# Replacing residues in a nanobody against an MmcQ/YjbR family DNA-binding protein

The target is an MmcQ/YjbR family DNA-binding protein: MARPLRRGQRDAQGRHGSGLLGTSPMTYEEMRAIVLAFPGAEEGKSYGKPAFLVNGKFFTRLRREDQSLVLMDVSFDEREMLMEAEPGTFHITPHYKDYPSVLARMATLHPGSFRNFLERRFRKIAKKAALKAWEAGQD

The starting nanobody, numbered sequentially along its chain, is: QVQLQESGGGLVQPGGSLRLSCAASGSISSVNYFGWYRQPPGKQREWVATILNNGITYYADSVKGRFAISRDNAKNTVYLQMNDLKPEDTAVYYCNARGSSLNSWGQGTQVTVSS

All structures and binding outcomes here are computed predictions, not measurements.

## Y33L and Y58V

How does a design with Y33L and Y58V fare against the starting nanobody? It is predicted to fare worse.

In the parent sequence, the binder's Y33 in CDR1 rests against target E78. Its Y58 in CDR2 touches target L82, A85, E86 and F90 and hydrogen-bonds to S113. Smaller side chains without rings or hydroxyls may give up these contacts, though the design has no reliable pose to confirm it.

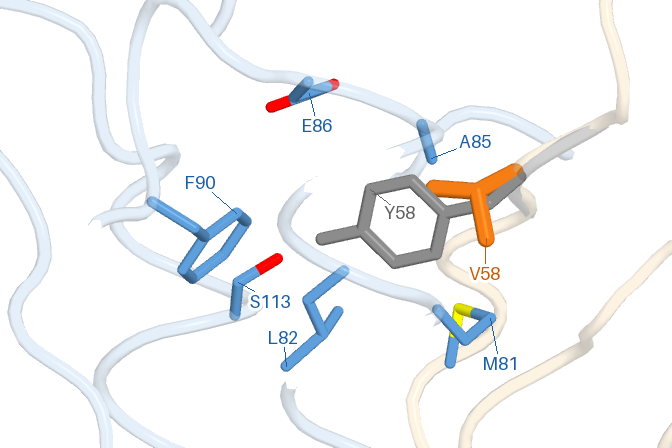
Y58V is overlaid on the parent pose, with the old side chain gray, the new one orange, and target residues including L82, F90 and S113 blue. These views use one predicted model apiece and draw its polar contacts as dashes; a bond that most other predictions lack is treated as absent in the text.

## N32Y and Y33E

What do N32Y and Y33E do to binding? They are predicted to impair it.

Binder N32 lies against target R120, and binder Y33 against target E78. The new contacts are uncertain, but a glutamate beside E78 could bring like charges together.

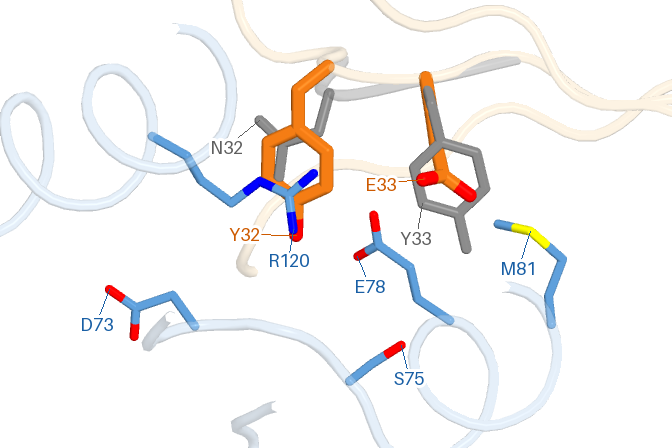
Y33E and N32Y are overlaid on the parent pose near target E78 and R120.

## N32Y and Y33F

Is it true that N32Y with Y33F would outperform the parent sequence? No, it is expected to underperform.

Phenylalanine keeps the ring that meets target E78 and adds no charge, yet the design cannot be placed reliably. The added bulk near target R120, the lost hydroxyl, or both may be responsible.

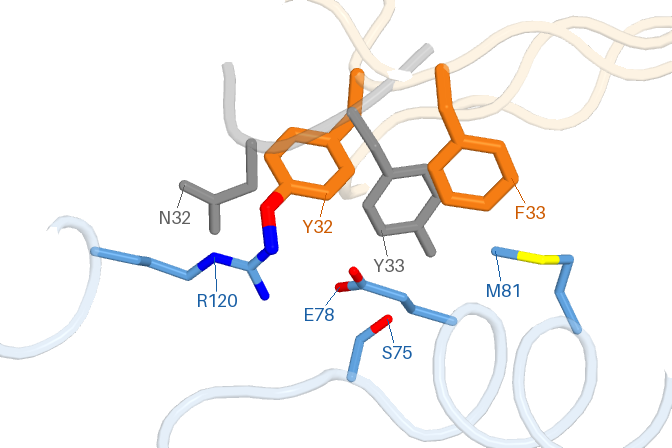
Y33F and N32Y appear with target E78, M81 and R120.

## Y33F and I56N

Suppose we introduce Y33F and I56N: what happens? Predicted binding decreases.

Binder I56 sits against target G112 and S113. Polar asparagine may cover that patch less well, but the pose is uncertain, and the hydroxyl at binder position 33 disappears too.

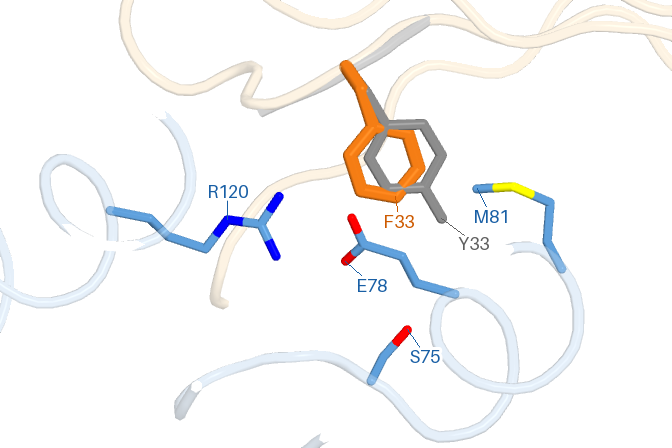
Y33F is overlaid on the parent pose near target S75 and E78.

## T50Q and I56L

Would switching to T50Q and I56L improve the nanobody? No, the prediction is a setback.

Binder T50 touches target M81, where the longer glutamine may not fit. Leucine stays hydrophobic but branches differently beside target G112 and S113. Without a dependable pose, both explanations are conjecture.

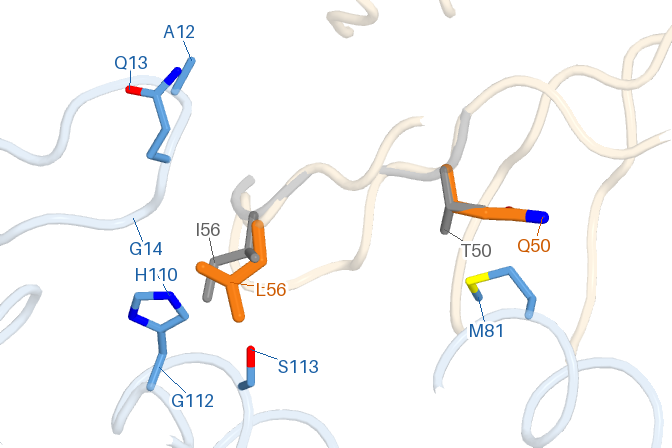
I56L and T50Q are overlaid on the parent pose near target M81, G112 and S113.

## L52P and I56L

Do L52P and I56L help or hurt? They hurt predicted binding.

Binder L52 leans on target N116. Proline shortens that reach and may distort CDR2. No trustworthy pose emerges, and any cost of I56L remains entangled with the other replacement.

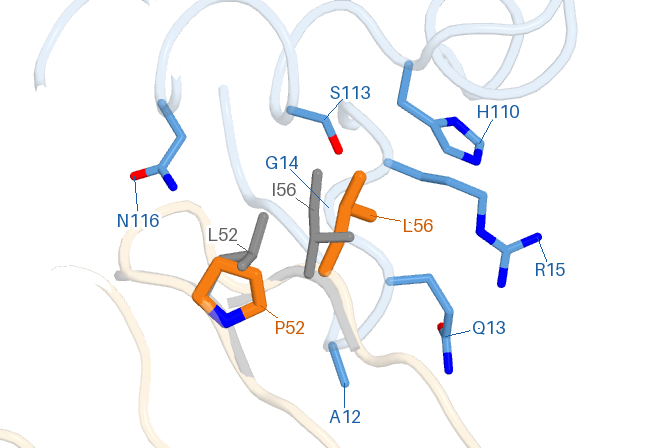
I56L and L52P are overlaid on the parent pose near target S113 and N116.

## T50M and Y58N

How does T50M with Y58N compare with the parent sequence? It is computed to fare worse.

Methionine might seem a good neighbor for target M81, but asparagine probably cannot replace the binder's ring against target L82 and F90. The new contacts are unresolved.

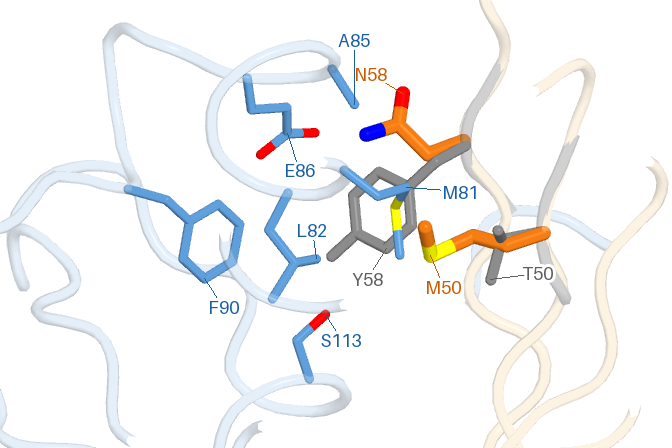
Y58N and T50M are overlaid on the parent pose near target M81, L82 and F90.

## N54Y and I56F

What do N54Y and I56F do to binding? They are predicted to improve it.

Binder N54 hydrogen-bonds to the backbone of target G112 and touches N116, whereas Y54 reaches target E119. Binder F56 keeps target S113 and trades G112 for H110. The pose shifts, and binder L52 gains contact with target F117.

The larger rings may cover more surface, though neither can be credited alone. Both replacements enter the parent sequence.

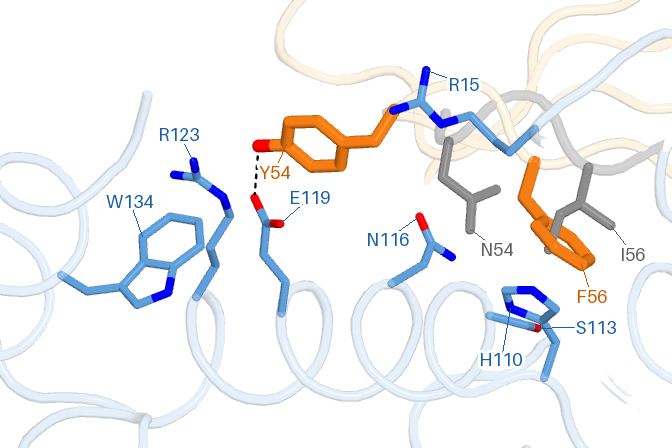
I56F and N54Y appear with target H110, S113, N116 and E119.

## L52H and Y59H

Is it true that L52H with Y59H would beat this new parent sequence? No, it is expected to fall far short.

Binder L52 meets target N116 and F117, while binder Y59 meets target Q13. The more polar histidine may suit F117 poorly, although the design's placement is too uncertain to tell.

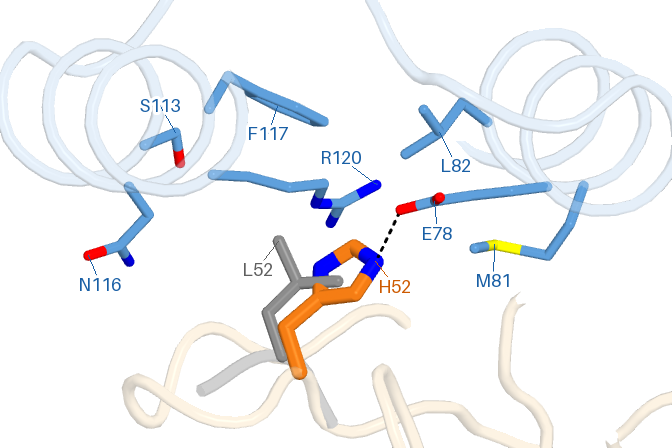
L52H appears with target N116, F117 and R120.

## G55Q and Y59H

If we introduce G55Q and Y59H, what happens? Predicted binding drops sharply.

Binder G55 has no lasting target contact, and the design has no reliable pose. Glutamine might constrain the loop, or replacing binder Y59 might weaken the contact with target Q13.

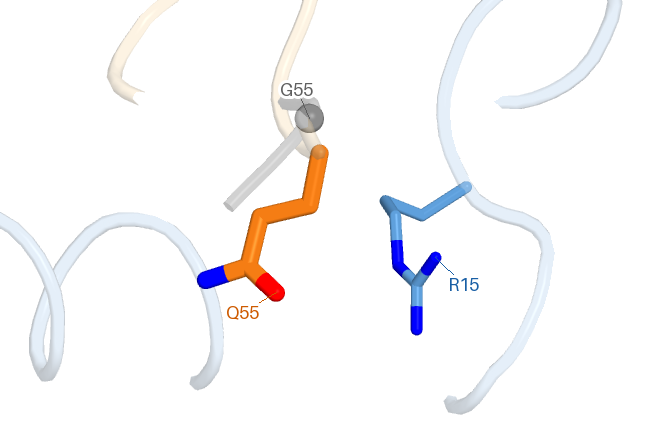
G55Q is overlaid on the parent pose near target R15.

## N53Q and G55F

Would adopting N53Q and G55F be an improvement? No, it is a large predicted setback.

Binder N53 only grazes target N116, and binder G55 has no steady partner, so their contacts explain little. The new pose is uncertain, but larger side chains may disturb the CDR2 turn.

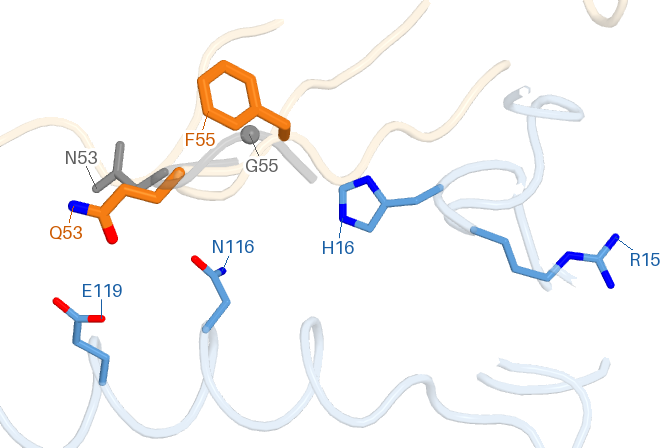
G55F and N53Q appear with target R15, N116 and E119.

## L52N and T57L

Do L52N and T57L help or hurt? They hurt predicted binding badly.

Binder T57 merely brushes target G14, while binder L52 lies against target N116 and F117. Losing leucine's hydrophobic surface is again a plausible cause, though it is not isolated and no dependable pose supports it.

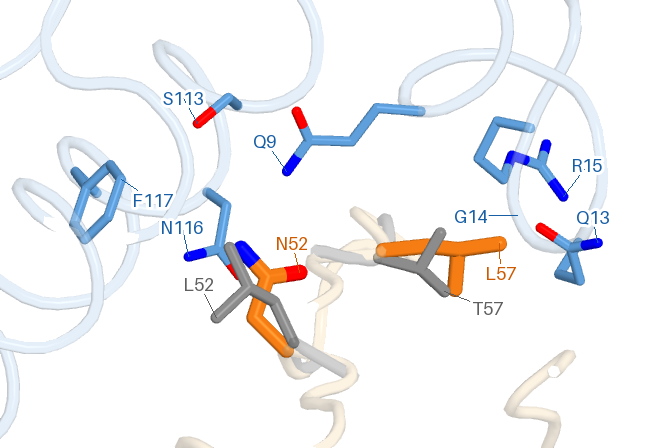
L52N and T57L are overlaid on the parent pose near target G14, N116 and F117.

## F56I and S100E

How does F56I with S100E fare against the parent sequence? It is predicted to fare far better.

In CDR3, binder S100 has no steady contact, but E100 forms a salt bridge with target K124. The binder's restored I56 touches target G112 and S113 in place of H110 and S113. The pose shifts, and the binder's framework K64 gains a hydrogen bond to the backbone of target A85.

The new charge pair is an appealing explanation, but isoleucine may contribute too. Both replacements carry forward, alongside Y54.

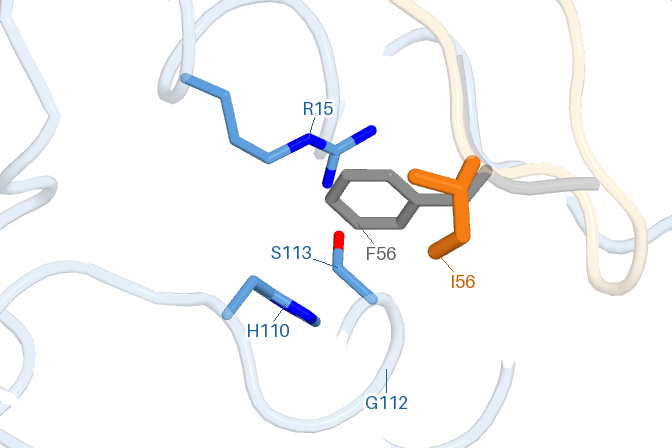
F56I appears with target H110, G112 and S113.

## Y33R and Y59I

What do Y33R and Y59I do to binding? They are predicted to impair it severely.

Binder Y33 rests on target E78, while binder Y59 now only skims target Q9, H16 and A85. Arginine could in principle pair with E78, but it sacrifices the ring, and no convincing pose results.

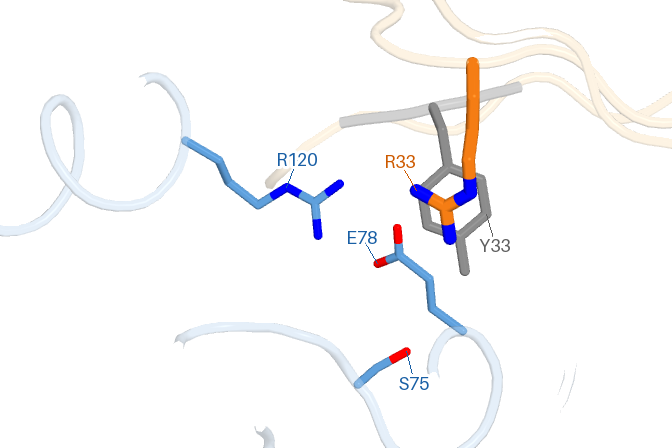
Y33R appears with target S75, E78 and R120.

## Y33R and N53P

Is it true that Y33R with N53P would outperform the parent sequence? No, it is expected to do far worse.

In a shifted pose, binder R33 keeps the contact with target E78 and adds a salt bridge, but also approaches the target's positive R120. Binder P53 touches target N116 without the backbone hydrogen bond that N53 makes. Repulsion and the lost bond may outweigh the new attraction.

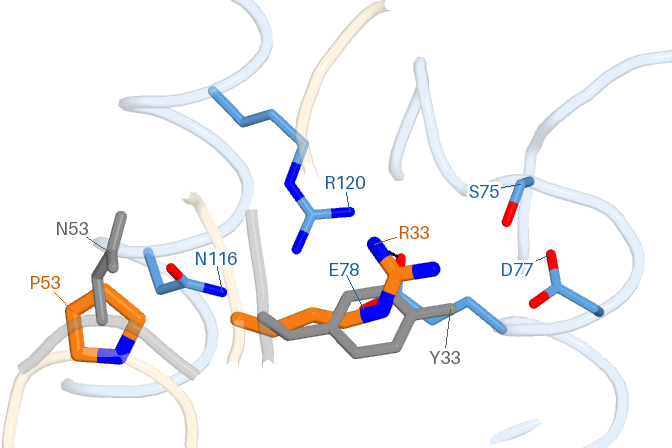
Y33R and N53P appear with target E78, N116 and R120.

## I28T and G55H

Suppose we introduce I28T and G55H: what happens? Predicted binding stays about the same.

The pose shifts, but neither binder position holds a steady target contact before or after. Glycine therefore seems dispensable at position 55, at least in this background. The parent sequence is kept.

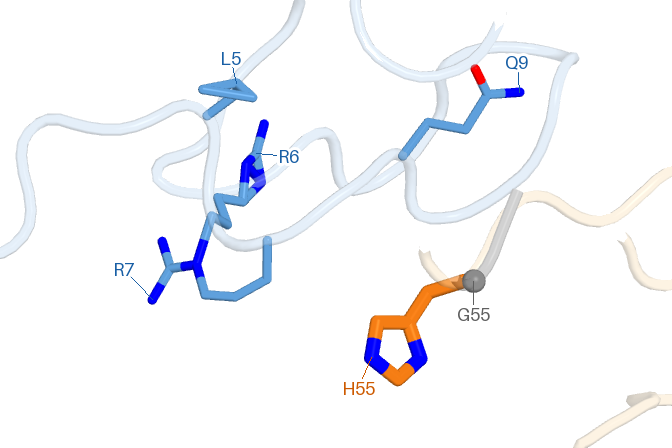
G55H appears with target L5, R6, R7 and Q9.

## T50E and I56H

Would switching to T50E and I56H improve the nanobody? No, the prediction is a large setback.

Glutamate may bury a charge where binder T50 meets target M81, and histidine may fit target G112 and S113 less well than isoleucine. The new contacts cannot be established.

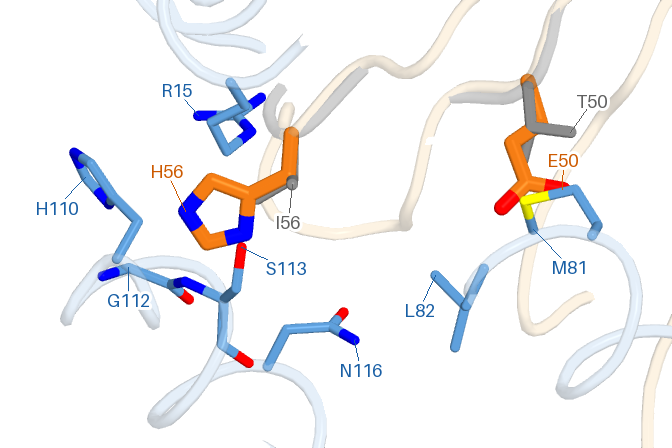
I56H and T50E are overlaid on the parent pose near target M81, G112 and S113.

## The resulting design

The best design differs from the start by N54Y and S100E. It is predicted to bind far better, with moderate confidence in its modelled interface.

Its sequence is: QVQLQESGGGLVQPGGSLRLSCAASGSISSVNYFGWYRQPPGKQREWVATILNYGITYYADSVKGRFAISRDNAKNTVYLQMNDLKPEDTAVYYCNARGESLNSWGQGTQVTVSS

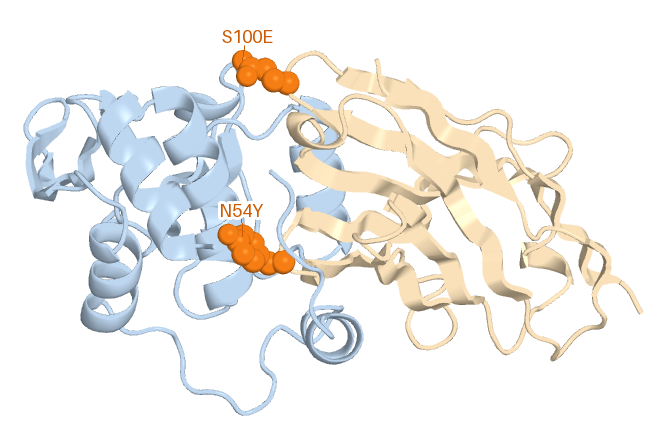
The whole complex shows the target in pale blue and the binder in pale orange, with binder Y54 and E100 as orange spheres.

## What does this target want from a binder?

The predictions favor hydrophobic and aromatic side chains over the target's helices. Binder W47 covers target M81, E84 and A85, with the small, uncharged binder T50 also against M81. Binder Y58 spans target H16, M81, L82, A85, E86 and F90 and hydrogen-bonds to S113. Aliphatic binder L52 meets target N116 and F117, and binder I56 meets target G112 and S113.

Around these, they favor matched polar partners. Binder Y54 touches target N116 and hydrogen-bonds to E119, while binder N53 and K64 make backbone-involving hydrogen bonds with target N116 and A85. In CDR3, positive R98 pairs with target D77, and negative E100 with target K124.

They also favor keeping binder N32 and Y33 beside target R120 and E78, where either charge at position 33 risks meeting its like. They discourage shrinking binder Y58, enlarging T50, putting polar side chains at 52 or 56, and placing proline at 52 or 53. Because the replacements all come in pairs, each single-position preference remains an inference.